The target was an unannotated protein from Actinomycetes, possibly a single domain of it.

Target sequence: MTVAALGVNYRTPQEIMDVAEPVIRAALPDANVPTSIRRTGVPVEYGDVASLSTVLADWLGSTTGGTACVIGDPTFRQSDRISSLTPQLAKGLEFDLVVLIDPDSFGSGIAGAVDTYVAMTRATGLLVILTSSQRERIE

Starting minibinder sequence: QSEFFRENPAELRRYMRSFIRALERTGGEPTRENIEAFFDIQDLPQDPELIELFEEMVREYFAQ

Predicted complex (target, then binder):
């Protein structure tokens, strides 16, 4: 158990922690946020919820192994390699890809911040954040 | 350990003050849901009796 030293996160990339830490710190400045020891060079990705099937298809095509989770869309039907969970149900699990759907809708206050943080930190490889109101204002 | 906090209420009260501060920052209510989330992120035991004691401390704080 020495590898799981207190305050050290061996699984979640620092690129993801850089996005997750401000979320929890805004509600709880003294929250216990572990230090990541991994940098993968893979940034967190952002897009519109309309991209969900493309995001998943691209990921499935890029790897024959690993698992993914969609968090925040209760109508999303899971499949063999892709789970559909709430933040609470995903706690303690890990996925190569996590896709969050409208994380601003995960709730407000302390509980909402914790749920968002927990959901983000389930990803060990790639985190994708999709929002439903991100339409470009283009004529 | 839950027993530690029942025997050391000053320690629990320090966490209560931290929770009150978090409520102020977020504009939230002291709901059971928010208390449970706070316990989770602070690695406090999810003991129902301890959570009930914490809820009472929070109510007393706001009752003045």
């Amino acid at each position: 158990m020495t590898v799981a030293a207190l305050g050290v996160n061996y699984r979640t990339p620092q690129e993801i922690m850089d996005v997750a830490e401000p979320v929890i710190r805004a509600a709880l400045p003294d929250a216990n946020v572990p230090t990541s020891i991994r940098r993968t060079g893979v940034p967190v990705e952002y897009g519109d919820v309309a991209s969900l099937s493309t995001v998943l298809a691209d990921w499935l095509g890029s790897t024959t192994g690993g698992t993914a989770c969609v968090i925040g869309d209760p109508t999303f039907r899971q499949s063999d390699r892709i789970s559909s969970l709430t933040p609470q149900l995903a706690k303690g699990l890990e996925f190569d890809l996590v896709v969050l759907i409208d994380p601003d809708s995960f709730g407000s206050g302390i509980a909402g911040a914790v749920d968002t943080y927990v959901a983000m930190t389930r990803a060990t490889g790639l985190l994708v954040i999709l929002t439903s109101s991100q339409r470009e204002r283009i004529e | 350990q839950s027993e530690f906090f029942r025997e050391n209420p000053a320690e629990l009260r320090r966490y209560m003050r931290s929770f009150i501060r978090a409520l102020e920052r977020t504009g939230g209510e002291p709901t059971r849901e928010n208390i449970e989330a706070f316990f989770d992120i602070q690695d406090l035991p999810q003991d129902p009796e301890l959570i009930e004691l914490f809820e009472e401390m929070v109510r007393e704080y706001f009752a003045q």

All structures and effects on binding described here were computed, not measured.

## Step 1: Asn34Trp

Asn34Trp replaced a residue in the binder's third helix that lay against target Ile110 and hydrogen-bonded to the backbone of target Ala111. Predicted binding was far weaker than for the starting design, which remained the baseline. The variant could not be placed reliably, perhaps because the indole was too bulky to take over the amide's role.

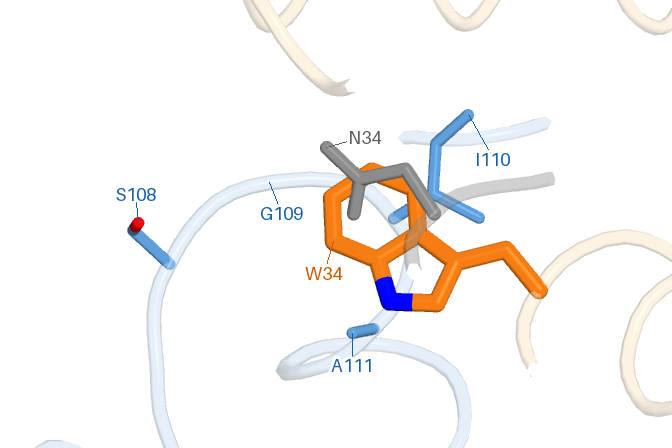
Asn34Trp near target Ile110 and Ala111, with the old side chain gray, the new one orange and target residues blue. Only one of the repeated predictions is pictured each time, with dashes for its possible hydrogen bonds; some don't hold up in repeat predictions, and the text doesn't count them.

## Step 2: Phe19Asp

In the binder's second helix, Phe19Asp removed a ring that rested on target Ile110. The predicted effect was negative. No dependable binding arrangement emerged, and a carboxylate was probably a poor partner for the nonpolar isoleucine.

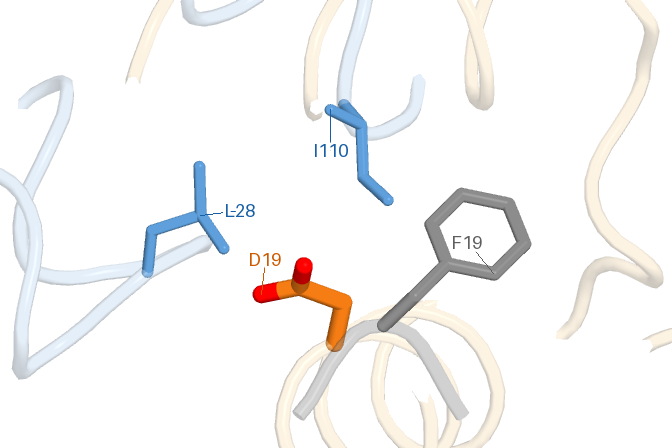
Phe19Asp laid onto the baseline pose, with target Leu28 and Ile110.

## Step 3: Ala22Ile

Ala22Ile enlarged a second-helix side chain that touched target Leu28 and Ile110. The variant ranked far lower than the baseline. Its position on the target was uncertain, suggesting that a space suited to a methyl group could not hold a branched side chain.

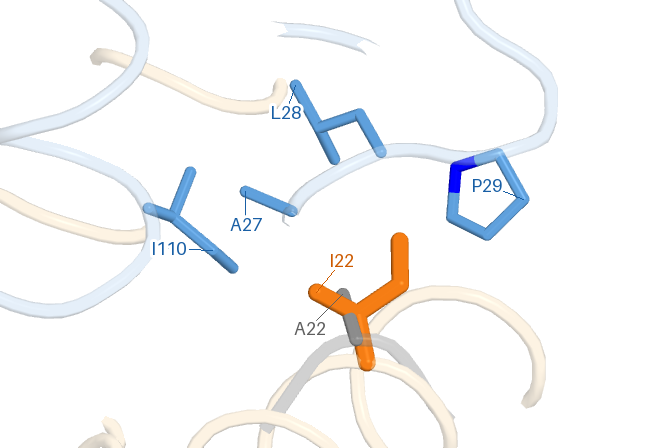
Ala22Ile beside target Ala27, Leu28, Pro29 and Ile110.

## Step 4: Asp40Glu

Asp40Glu lengthened the third-helix residue that formed a salt bridge with target Lys91. This change was predicted to improve binding and entered the baseline. Glutamate kept the bridge and also lay against the lysine, although binder Ala37 lost contact with target Ile110. The extra methylene probably brought the lysine within easier reach.

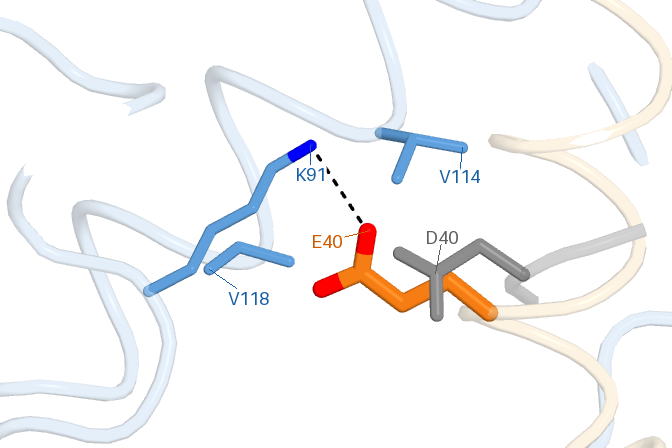
Asp40Glu with target Lys91, Val114 and Val118.

## Step 5: Thr26Tyr

Binder Thr26, late in the second helix, contacted target Ala27 and Gly109. With Thr26Tyr, the design was predicted to bind much worse. No reliable complex was obtained, possibly because the ring lacked room so close to the target's backbone.

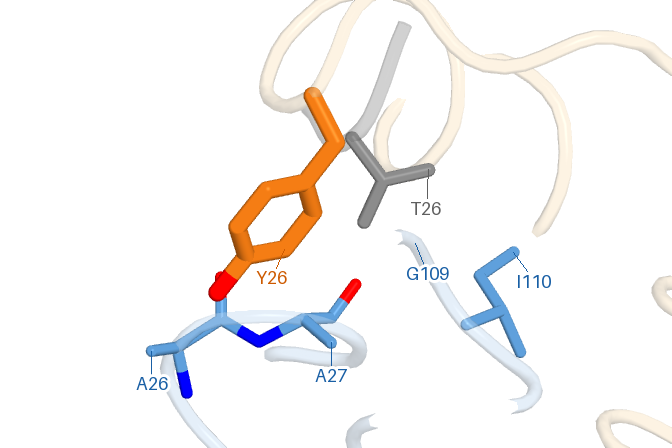
Thr26Tyr near target Ala26, Ala27, Gly109 and Ile110.

## Step 6: Ser18Gln

Ser18Gln altered a second-helix residue that hydrogen-bonded to target Asp30. The variant ranked higher and became the baseline. Glutamine rested against the aspartate without that bond, so the benefit may have come from the broader contact of a longer side chain.

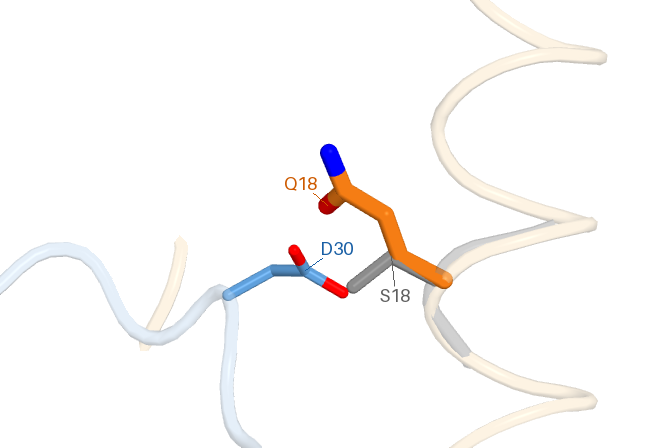
Ser18Gln beside target Asp30.

## Step 7: Gln46Leu

Gln46Leu changed a binder loop residue with no consistent target contact. Predicted binding was essentially unchanged, and the baseline kept glutamine. Leucine likewise found no steady partner, which probably explained the indifference, although binder Gln42 lost a contact with target Leu28.

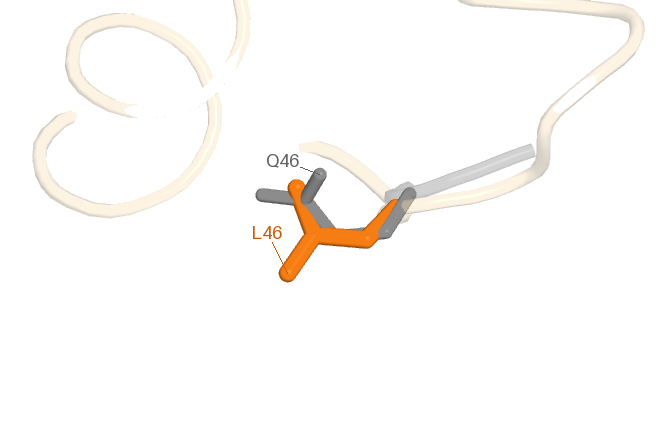
Gln46Leu, with no target residue near enough to be drawn.

## Step 8: Gln18Asn

Gln18Asn shortened the binder side chain lying against target Asp30. The predicted effect was strongly negative. Asparagine only grazed the aspartate, which also lost its salt bridge to binder Arg21. Binder Arg25 lost its hydrogen bond to the target's Ala26 backbone, and binder Gln42 left target Leu28, while binder Ala37 and Ile41 gained contacts with target Ile110 and Leu28, respectively. The shorter amide may have unsettled the fit around target Asp30.

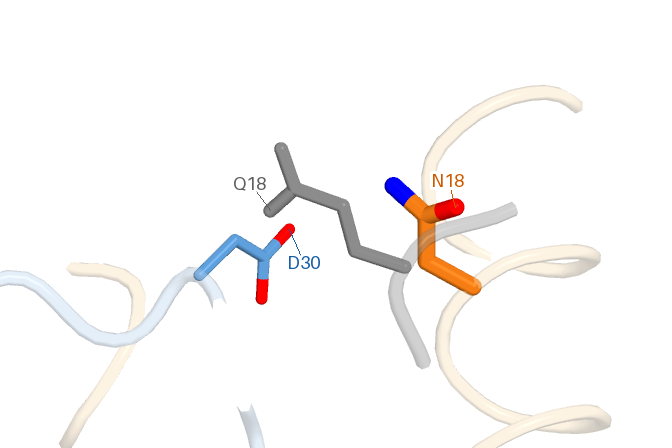
Gln18Asn beside target Asp30.

## Step 9: Thr26Gln

Thr26Gln put a longer polar side chain where the binder met target Ala27 and Gly109. The variant ranked lower. Glutamine kept both contacts and hydrogen-bonded to the backbone of target Ala27 and Ile110, but binder Arg25 lost its bond to target Ala26. Together with the tyrosine result, this suggested that compactness mattered more here than added hydrogen bonds.

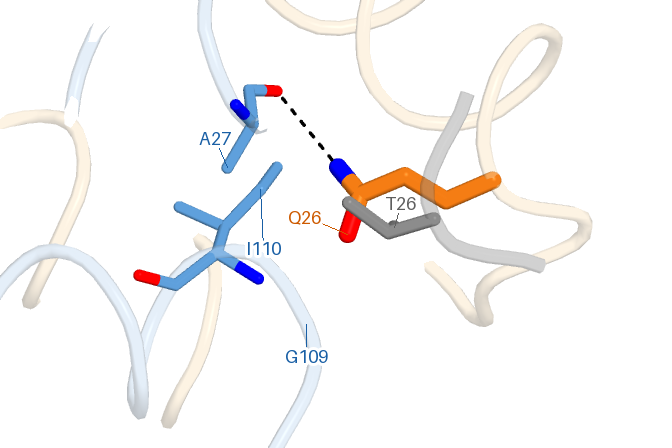
Thr26Gln with target Ala27, Gly109 and Ile110.

## Step 10: Asn34Met

Asn34Met exchanged the binder amide that touched target Ile110 and bonded to the Ala111 backbone for a flexible, nonpolar chain. The change was predicted to impair binding. Methionine merely brushed Ile110; binder Ile41 gained contacts with target Leu28 and Ala31, and binder Gln42 lost its contact with that leucine. As with tryptophan, giving up a small backbone-bonding amide was a likely cost.

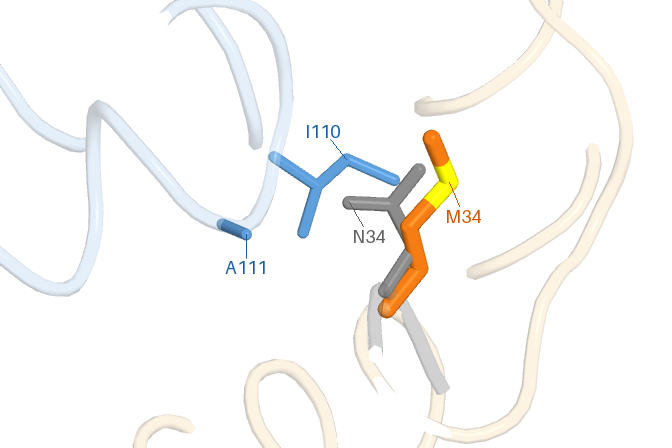
Asn34Met near target Ile110 and Ala111.

## Step 11: Ala22Ile

Ala22Ile was applied again at the contact with target Leu28 and Ile110, now in a baseline carrying Glu40 and Gln18. Predicted binding was far weaker. The binder again lacked a trustworthy placement, suggesting that those changes had created no extra room here.

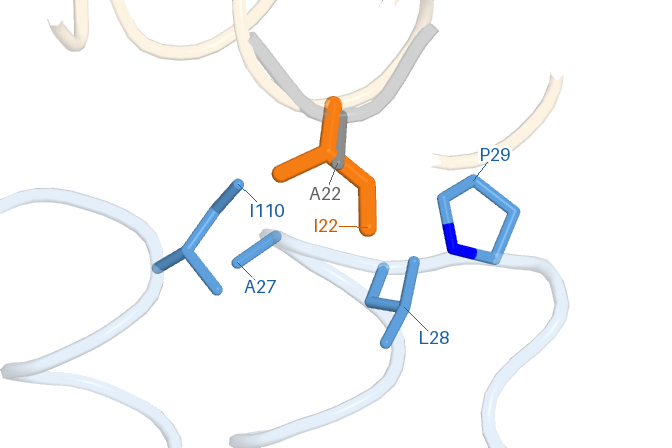
Ala22Ile laid onto the baseline pose, near target Leu28 and Ile110.

## Step 12: Glu40Gln

Glu40Gln neutralized the binder residue that lay along target Lys91 and formed a salt bridge with it. The variant ranked about level with the baseline and was not carried forward. Glutamine kept the packing and made a hydrogen bond to the lysine, implying that length counted for more than charge.

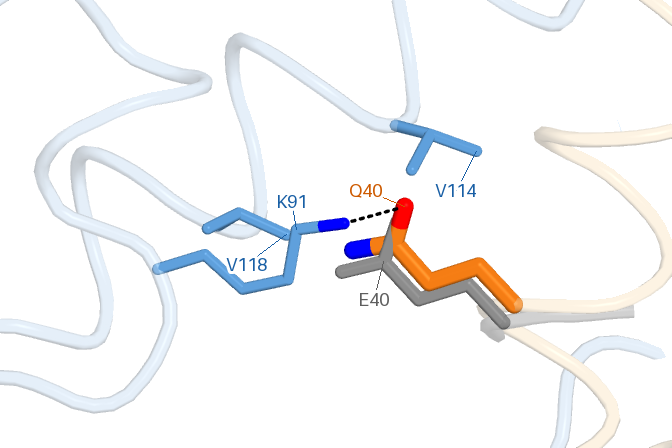
Glu40Gln with target Lys91, Val114 and Val118.

## Step 13: Ala37Trp

Binder Ala37, in the third helix, sat against target Ala111 and Val114. The Ala37Trp variant was predicted to bind far worse. Tryptophan touched the same residues, and binder Ile41 reached target Ala31. However, binder Leu23 lost target Ile110, and binder Arg25 and Asn34 lost their hydrogen bonds to the target backbone. The large ring probably wedged neighbouring parts of the interface apart.

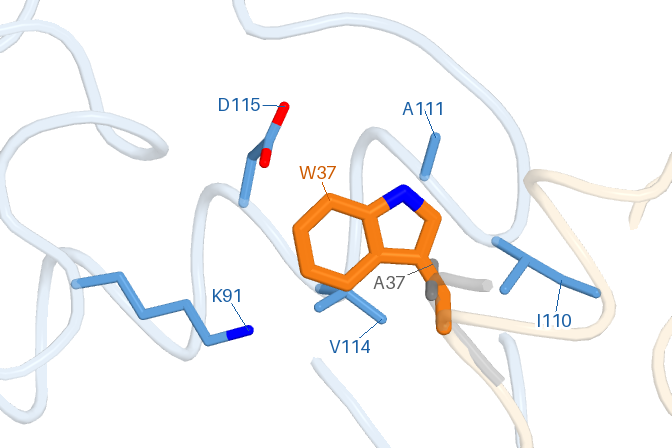
Ala37Trp near target Ile110, Ala111 and Val114.

## Step 14: Asp43Ser

Asp43Ser changed a binder loop residue that hydrogen-bonded to target Asn32. The predicted effect was neutral, leaving the baseline as it was. Serine bonded to the same partner, so the negative charge appeared dispensable.

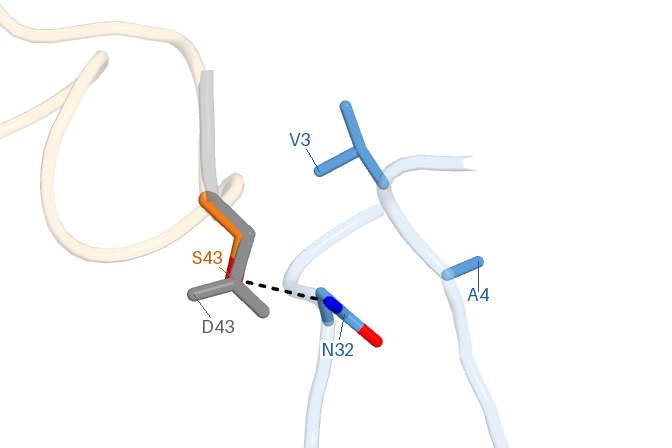
Asp43Ser with target Val3, Ala4 and Asn32.

## Step 15: Ile41Tyr

Ile41Tyr introduced a ring where the binder's third helix met target Ile24, Val114 and Tyr117. Predicted binding stayed about the same, and isoleucine was retained. Tyrosine kept these partners, added target Leu28 and Ala31, and hydrogen-bonded to the target's Asn32 backbone. Costs elsewhere may have offset these gains: binder Arg25 and Gln42 lost bonds to the target backbone, Gln42 left target Leu28, and binder Glu40 approached the like charge of target Asp115.

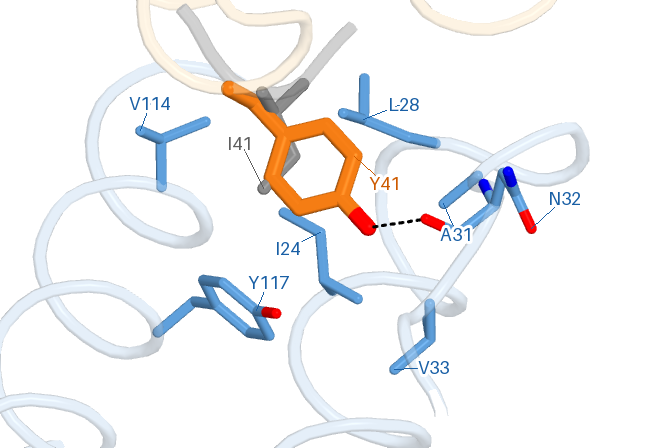
Ile41Tyr among target Ile24, Leu28, Ala31, Asn32, Val114 and Tyr117.

## Step 16: Phe38Tyr

Phe38Tyr added a hydroxyl to the third-helix ring that contacted target Leu28. Predicted binding was weaker. Tyrosine still touched the leucine, whereas binder Gln42 no longer did. The contacts explained little, though a hydroxyl may have been costly in these nonpolar surroundings.

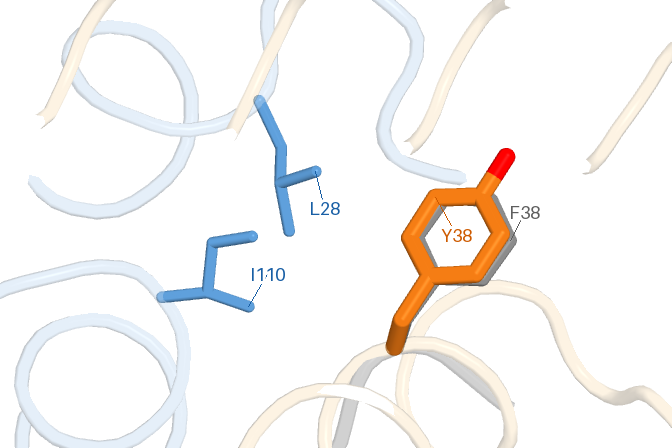
Phe38Tyr beside target Leu28 and Ile110.

## Step 17: Gly28Asp

Gly28Asp added a side chain in the loop between the binder's second and third helices, where glycine had no lasting target contact. The predicted effect was positive, and the variant became the baseline. Aspartate lay against target Gly109 and Ile110 and hydrogen-bonded to the latter's backbone. Binder Ile41 gained target Leu28 and Ala31, while binder Gln42 left that leucine and binder Arg25 lost its bond to target Ala26. The carboxylate plausibly capped the target helix beginning at Ile110, since helix starts expose unpaired backbone NH groups.

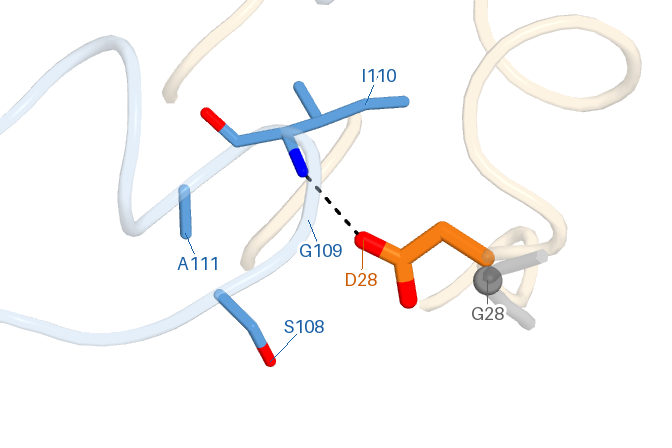
Gly28Asp with target Ser108, Gly109, Ile110 and Ala111.

## Step 18: Glu7Arg

Glu7Arg reversed a charge in the binder's first helix, at a position without regular target contact. The variant ranked about the same and was not adopted. Arginine also failed to engage the target, presumably because this position lay outside the interface.

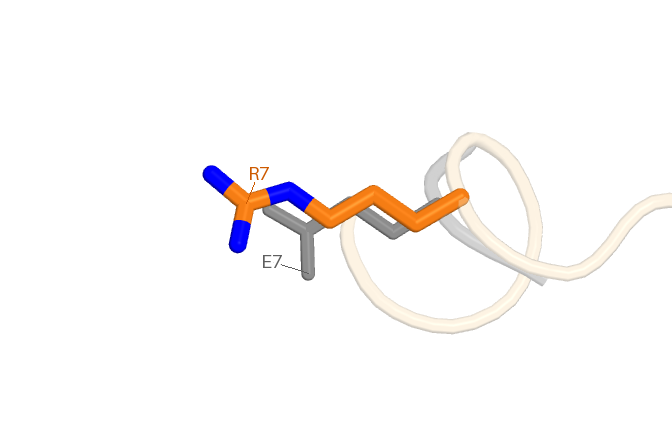
Glu7Arg, with no target residue near enough to be drawn.

## The resulting design

The best design combined Ser18Gln/Gly28Asp/Asp40Glu. It ranked far higher than the start, and its interface was predicted with confidence.

Final sequence: QSEFFRENPAELRRYMRQFIRALERTGDEPTRENIEAFFEIQDLPQDPELIELFEEMVREYFAQ

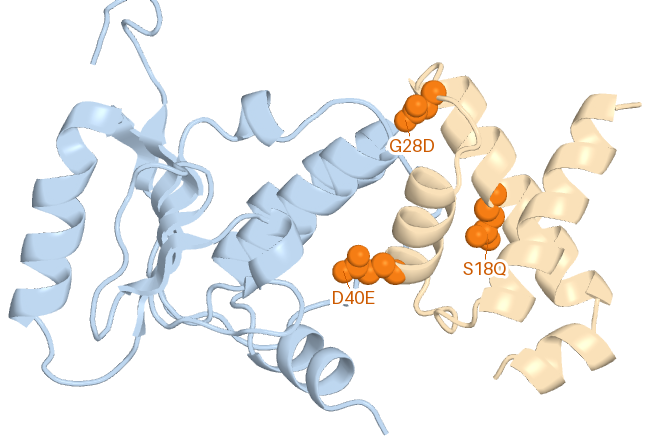
The final complex, with the target pale blue, the binder pale orange and the Ser18Gln/Gly28Asp/Asp40Glu side chains as orange spheres.

Overall, the predictions favored a closely fitted nonpolar core, with binder Phe19, Ala22, Leu23 and Phe38 covering target Leu28 and Ile110, and binder Ala37 and Ile41 meeting the surface around target Val114. They also favored short polar side chains, binder Asp28 and Asn34, bonding to the backbone of target Ile110 and Ala111. Reach seemed useful toward the target's charged residues: glutamine at binder position 18 for Asp30, and glutamate or glutamine at 40 for Lys91.

Binder position 41 tolerated tyrosine and 43 tolerated serine. The changes to avoid, according to the predictions, were added bulk at 22, 26, 34 and 37, charge or polarity in place of the phenylalanines at 19 and 38, and asparagine at 18.